Interviewer: The target is holo-[acyl-carrier-protein] synthase from Clostridium: MIEGIGLKVFEITEFNKIININKEKFINDIFTSEERKYCEKRNNGSLAVRFAAKIAWMKATGEPDIFNFLDIEIVNDELGKPNIILYGEALLFFNKMKLHESILSLSHSKNIATAFVLLQK

The starting nanobody, numbered sequentially like the target, is: QVQLQESGGGLVQAGGSLRLSCAASGNIENFNTVGWYRQAPGKERELVASIRKYFEPRYADSVKGRFTISRDNAKNTVYLQMNSLKPEDTAVYYCAARLPTPRRGPVVSPDENYYWGQGTQVTVSS

Predicted complex (target, then binder):
């Protein structure tokens, strides 16, 4: 049963403007050390799509105001498939709402990063 | 430690306008979300408007198009511009802010990261 859906689309130029305001603070506030490590040898598209994924997850809950970006972590499995790991208040919400799965789809091109999240009971 | 102080409430005629201010005693950019809530007599406290960095502002359906939330980081202040006021808008209005929860293994209680102002009364007469 679908409980919620969230979609976030970023223009990469828009993401680059956001990150360039204060790069170190933005990176530390939004991305876990593991996410930064994964994206270290990749372009900004990998960061942008993870940022979009966290926003999409928050939108899917209907409660975007309460979650910390660092409590929503995007990790890739051995085959490169991205998955969501939850911590803190995000994990509490997920369990309180008796959600079963966060389904994630990510895509990016040179110009656009897209994230879609589906929350399933 | 962090204090929020509301101002700008009062008595106003229906159709009028008020601007509420919420001054913070710290750097307002350190908060995840800042918002306005209201509580009318005999009712539950409800979200009126909230602003979160990287998201569009959110509004209760009852105030959309009439109220505007904004943030001035230089003044550490969040504003609520209330236009076309109705008697139904009569309530105590509270400013609330949420600090980022530090990441850790055990979950931190959500109530420990919320800060509330003392409230300011808005009364709209017909």
């Amino acid at each position: 049963m679908i409980e919620g859906i969230g979609l976030k689309v970023f223009e990469i130029t828009e993401f680059n403007k956001i990150i360039n305001i204060n790069k170190e603070k933005f990176i530390n506030d939004i991305f876990t050390s593991e996410e930064r490590k994964y994206c270290e040898k990749r372009n900004n598209g990998s960061l942008a799509v993870r940022f979009a994924a966290k926003i999409a997850w928050m939108k899917a809950t209907g409660e975007p105001d309460i979650f910390n970006f660092l409590d929503i972590e995007i990790v890739n499995d051995e085959l490169g498939k991205p998955n969501i790991i939850l911590y803190g208040e995000a994990l509490l919400f997920f369990n309180k709402m008796k959600l079963h799965e966060s389904i994630l789809s990510l895509s990016h091109s040179k110009n656009i990063a897209t994230a879609f999240v589906l929350l399933q009971k | 430690q962090v204090q929020l102080q509301e101002s700008g409430g009062g008595l106003v005629q229906a159709g009028g306008s008020l601007r509420l201010s919420c001054a913070a005693s710290g750097n307002i950019e350190n908060f995840n979300t800042v918002g306005w809530y209201r509580q009318a007599p005999g009712k539950e406290r409800e979200l009126v408007a909230s602003i979160r960095k990287y998201f569009e502002p959110r509004y209760a359906d009852s105030v959309k198009g009439r109220f505007t939330i904004s943030r001035d980081n230089a003044k550490n202040t969040v504003y609520l511009q209330m236009n076309s006021l109705k008697p139904e808008d009569t309530a105590v209005y509270y400013c609330a802010a949420r600090l980022p929860t530090p990441r850790r293994g055990p979950v931190v209680s959500p109530d420990e990261n919320y800060y509330w102002g003392q409230g300011t009364q808005v009364t709209v007469s017909s």

Designer: All structures and binding effects here are model predictions, not experimental findings.

Interviewer: What happens with R98G and V107P together in the binder's CDR3?

Designer: This mutant is predicted to bind far worse, with no reliable pose. R98 normally holds target I66 through packing and a backbone hydrogen bond and forms a salt bridge with target E89, while V107 rests against target G88 and L92. Glycine has no side chain and proline constrains the loop, so either could be responsible.

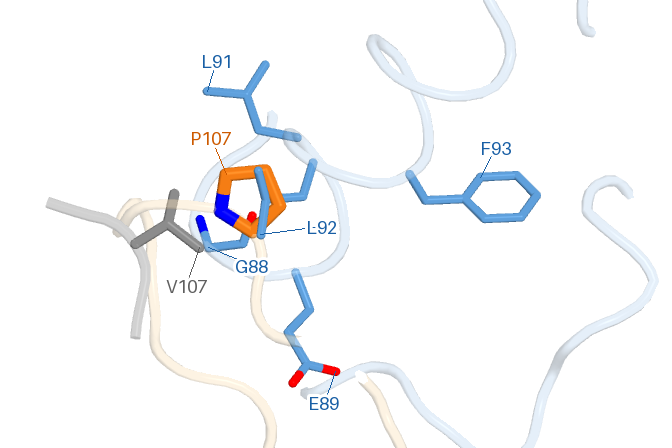
V107P laid onto the earlier pose near target G88, E89 and L92, with the old side chain gray, the new one orange and target residues blue. Here and below, any dashes link polar atoms that lie close in one sampled model; the text follows the consensus of the predictions, so the two can differ.

Interviewer: And V107Y alone?

Designer: Predicted binding is essentially unchanged. The tyrosine finds no lasting contact, so valine's packing against target G88 and L92 seems dispensable here. The starting design remains the current lead.

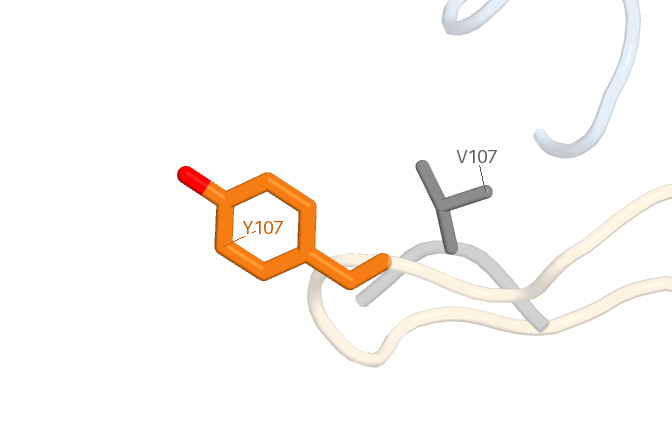
V107Y, with the old binder laid onto the new pose and no target residue near enough to draw.

Interviewer: What about Y54L in CDR2?

Designer: It is predicted to destabilize the complex severely. Y54 nestles among target I18, F26, F51 and F69, and the leucine mutant has no dependable pose. Leucine is hydrophobic too, but probably lacks the reach and flat face that suit this aromatic patch.

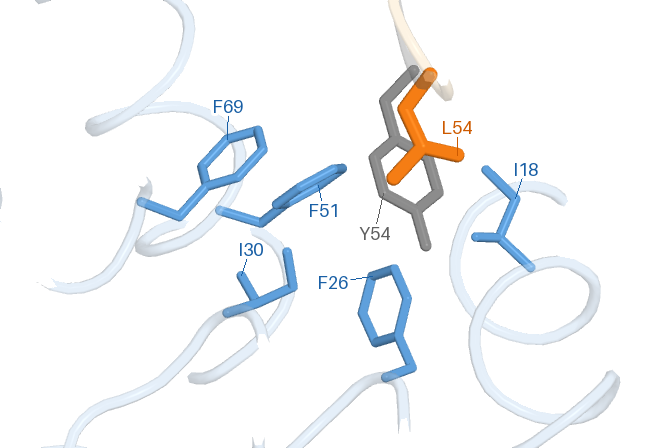
Y54L beside target I18, F26, I30, F51 and F69.

Interviewer: How does R52W fare?

Designer: Much worse binding is predicted, and the placement becomes uncertain. Binder R52, also in CDR2, lies against target M58 and D65 and hydrogen-bonds to the backbone of P64 and F67. A rigid, uncharged indole is presumably a poor way to reach those carbonyls.

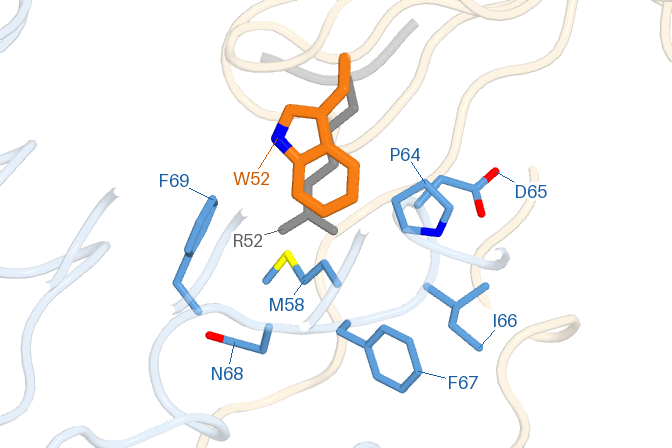
R52W with target M58 and the P64 to F69 loop.

Interviewer: What does P100S do in CDR3?

Designer: It leaves predicted binding about level. Proline and serine both only graze target N68. Binder R103 loses its packing against target L70 and Y87 at no evident cost, and the current lead stays.

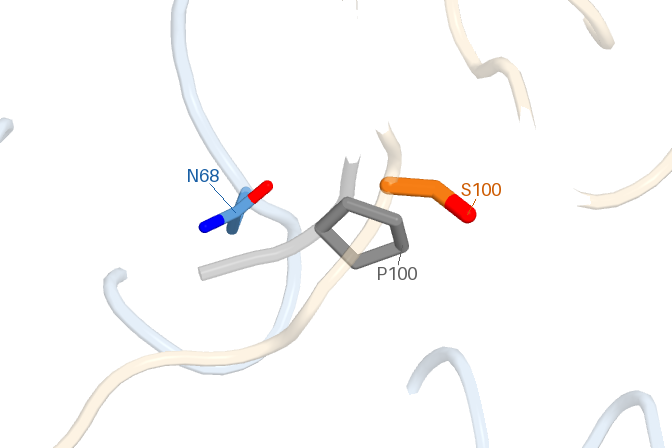
P100S next to target N68.

Interviewer: And R98S with R103N?

Designer: The pair is predicted to bind worse, without a trustworthy pose. Besides R98's hold on target I66 and E89, it gives up binder R103, which packs against target L70 and Y87, hydrogen-bonds to Y87 and forms a salt bridge with E73. Short neutral side chains probably cannot span these gaps, though the two effects cannot be separated.

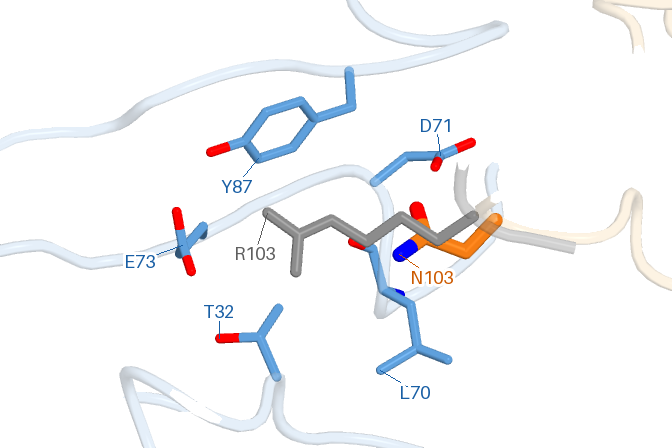
R103N near target L70, D71, E73 and Y87.

Interviewer: What comes of R58V in CDR2?

Designer: The prediction is a strongly destabilized complex with no settled arrangement. Binder R58 lies along target P64 and D65 and pairs with the D65 carboxylate. Valine offers neither the length nor the charge, which likely explains the loss.

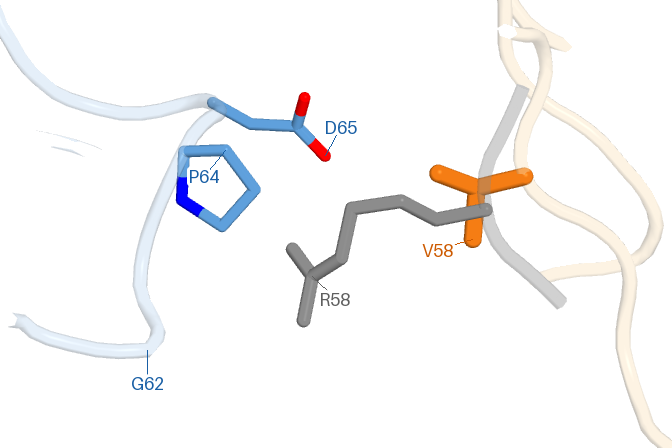
R58V beside target G62, P64 and D65.

Interviewer: And S50Y, in the same CDR?

Designer: It is predicted to bind far worse. The serine hydrogen-bonds to target D65, whereas the tyrosine mutant cannot be placed with confidence. Tyrosine keeps a hydroxyl, but its stiff ring may misdirect it or crowd the aspartate.

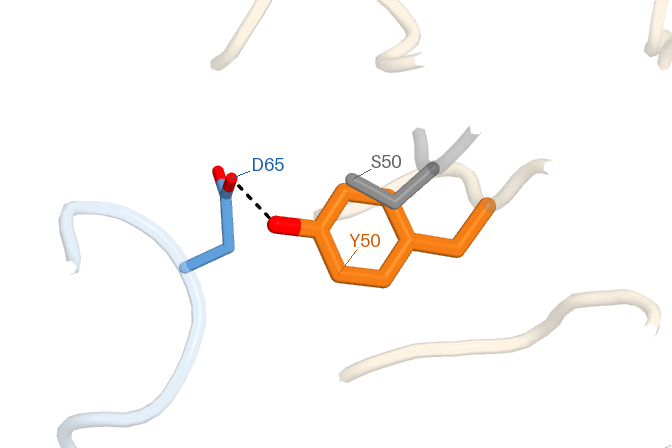
S50Y next to target D65.

Interviewer: What about P110I in CDR3?

Designer: Predicted stability hardly moves. Proline just brushes target E89, while isoleucine packs against target L92 and F93. The contacts do not explain why this added packing brings no gain, and the starting design is still the current lead.

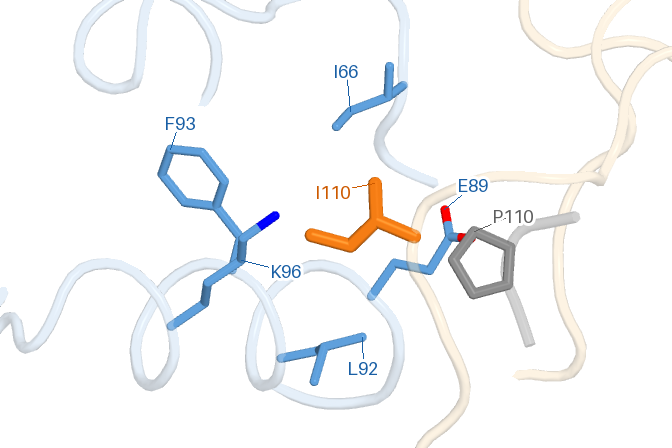
P110I near target E89, L92 and F93.

Interviewer: How do R104G and P106I behave together in that loop?

Designer: They are predicted to stabilize the complex, and this mutant becomes the current lead. Neither original residue has a persistent contact. Now the G104 backbone hydrogen-bonds to target D71, and I106 packs against target G88 and L92. Binder V107 shifts from L92 to target E89, adding a backbone hydrogen bond, while R98 loses its E89 salt bridge and R103 its packing on target Y87. Replacing a proline and adding a glycine may let the loop settle closer, but neither substitution can be credited alone.

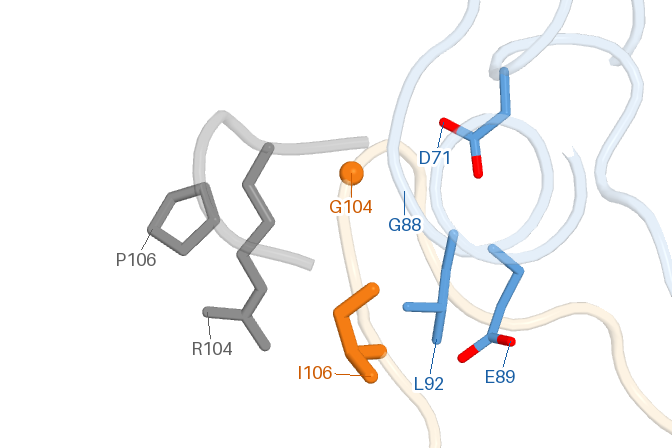
R104G and P106I with target D71, G88, E89 and L92.

Interviewer: What does Y54L do on this background?

Designer: Again it is predicted to bind much worse, with no convincing pose. The reshaped CDR3 apparently cannot make up for losing the ring against target I18, F26, F51 and F69.

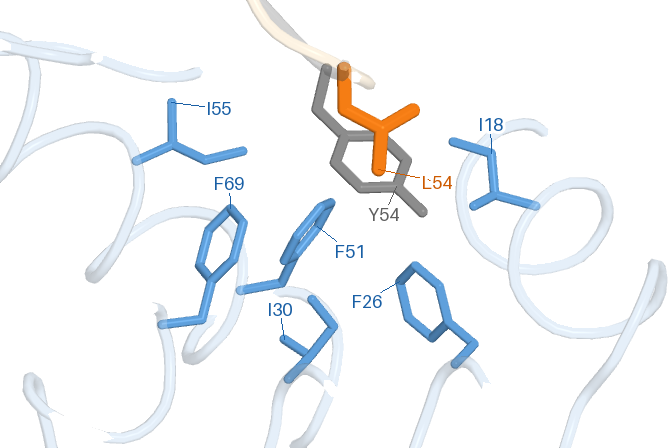
Y54L among target I18, F26, I30, F51, I55 and F69.

Interviewer: And S50K?

Designer: Better binding is predicted, so it joins the current lead. The serine's hydrogen bond to target D65 becomes a salt bridge. Binder R52 gains packing on D65, and binder R98 and T101 gain hydrogen bonds to the target backbone at D65 and I66, respectively. In exchange, binder T33 loses its hydrogen bond to D65, and R58 loses its D65 salt bridge and P64 packing. Unlike tyrosine, lysine is flexible and positive, which plausibly suits the aspartate.

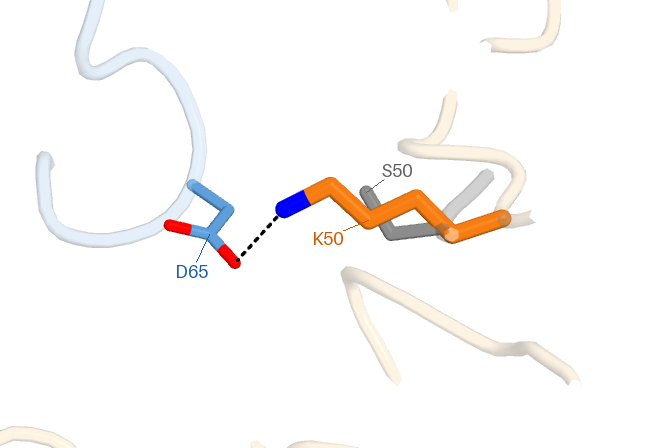
S50K beside target D65.

Interviewer: What follows from R52K?

Designer: This substitution is predicted to stabilize the complex further and is carried forward. Arginine packs on target D65 and bonds to the backbone of P64 and F67, whereas lysine bonds to that of E63 and P64. Binder Y54 also gains packing against target I30. Lysine keeps the charge and flexibility that tryptophan lacks, and its smaller tip may let CDR2 sit more snugly.

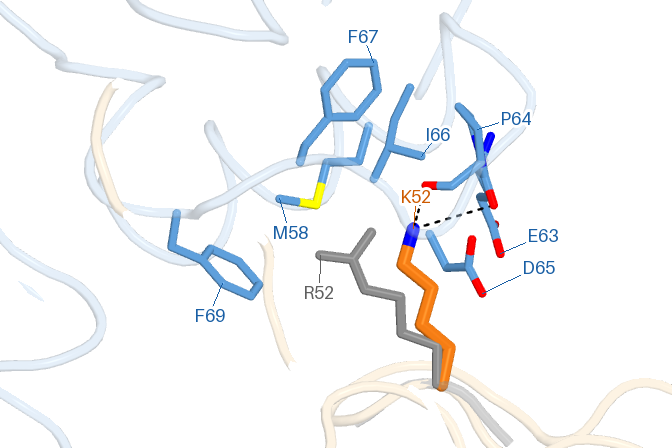
R52K with target M58, E63, P64, D65 and F67.

Interviewer: What about T101H with R103Y in CDR3?

Designer: Predicted binding is far worse than the current lead's, and no clear pose emerges. T101 hydrogen-bonds to the backbone of target I66 and, through its own backbone, to N68, while R103 rests on target L70. Two rings may fit poorly here, and a positive charge is lost near an acidic surface, but either substitution could dominate.

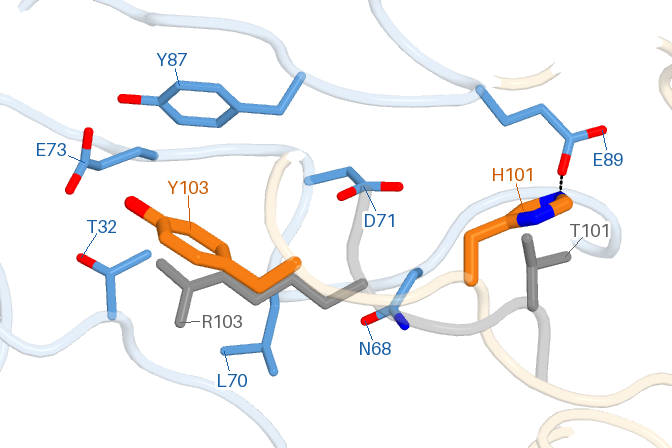
T101H and R103Y near target N68, L70, D71, E73 and Y87.

Interviewer: And T33S in CDR1 with K53I in CDR2?

Designer: Together they are predicted to destabilize the complex greatly. Serine keeps threonine's packing on target D65 and adds a hydrogen bond, and position 53 has no stable contact either way. Binder N32 gains contacts with target D65 and F67, while Y54 loses target I30. These changes do not explain so large a drop, and the current lead stays.

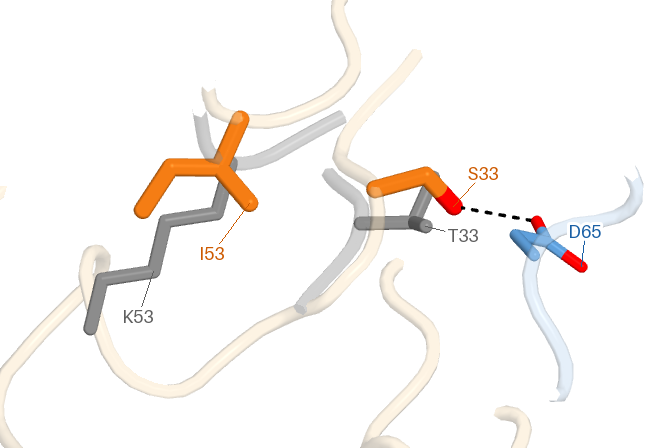
T33S and K53I, with target D65.

Interviewer: Where does that leave the design?

Designer: The best design carries S50K, R52K, R104G and P106I, and is predicted to bind far better than the start, with a confidently modelled interface. Its sequence is: QVQLQESGGGLVQAGGSLRLSCAASGNIENFNTVGWYRQAPGKERELVAKIKKYFEPRYADSVKGRFTISRDNAKNTVYLQMNSLKPEDTAVYYCAARLPTPRGGIVVSPDENYYWGQGTQVTVSS

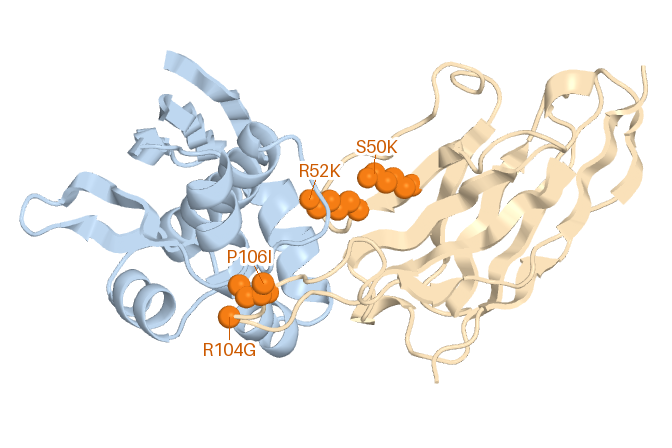
The whole final complex, with the target pale blue, the binder pale orange and side chains that differ from the start as orange spheres.

Interviewer: What does this target want from a binder?

Designer: The predictions favor an aromatic ring at binder position 54, against target I18, F26, I30, F51 and F69, with binder F55 alongside on target I55 and M58. They also favor flexible, positive side chains around the target's acidic E63 to D65 stretch: lysines at 50 and 52, and arginines at 58 and 98. In the final model, R58 pairs with target E63 and R98 holds D65 and I66, although K50's salt bridge is no longer evident.

In CDR3, they favor the combination of glycine at 104, bonding through its backbone to target D71, and hydrophobic isoleucine at 106, against target G88, E89 and L92. Binder positions 100, 107 and 110 tolerate the single substitutions tried.

The predictions argue against leucine at 54, valine at 58 and bulky rings at 50 or 52. Binder T33, K53, R98, T101 and R103 are best kept, though the evidence there comes only from paired substitutions.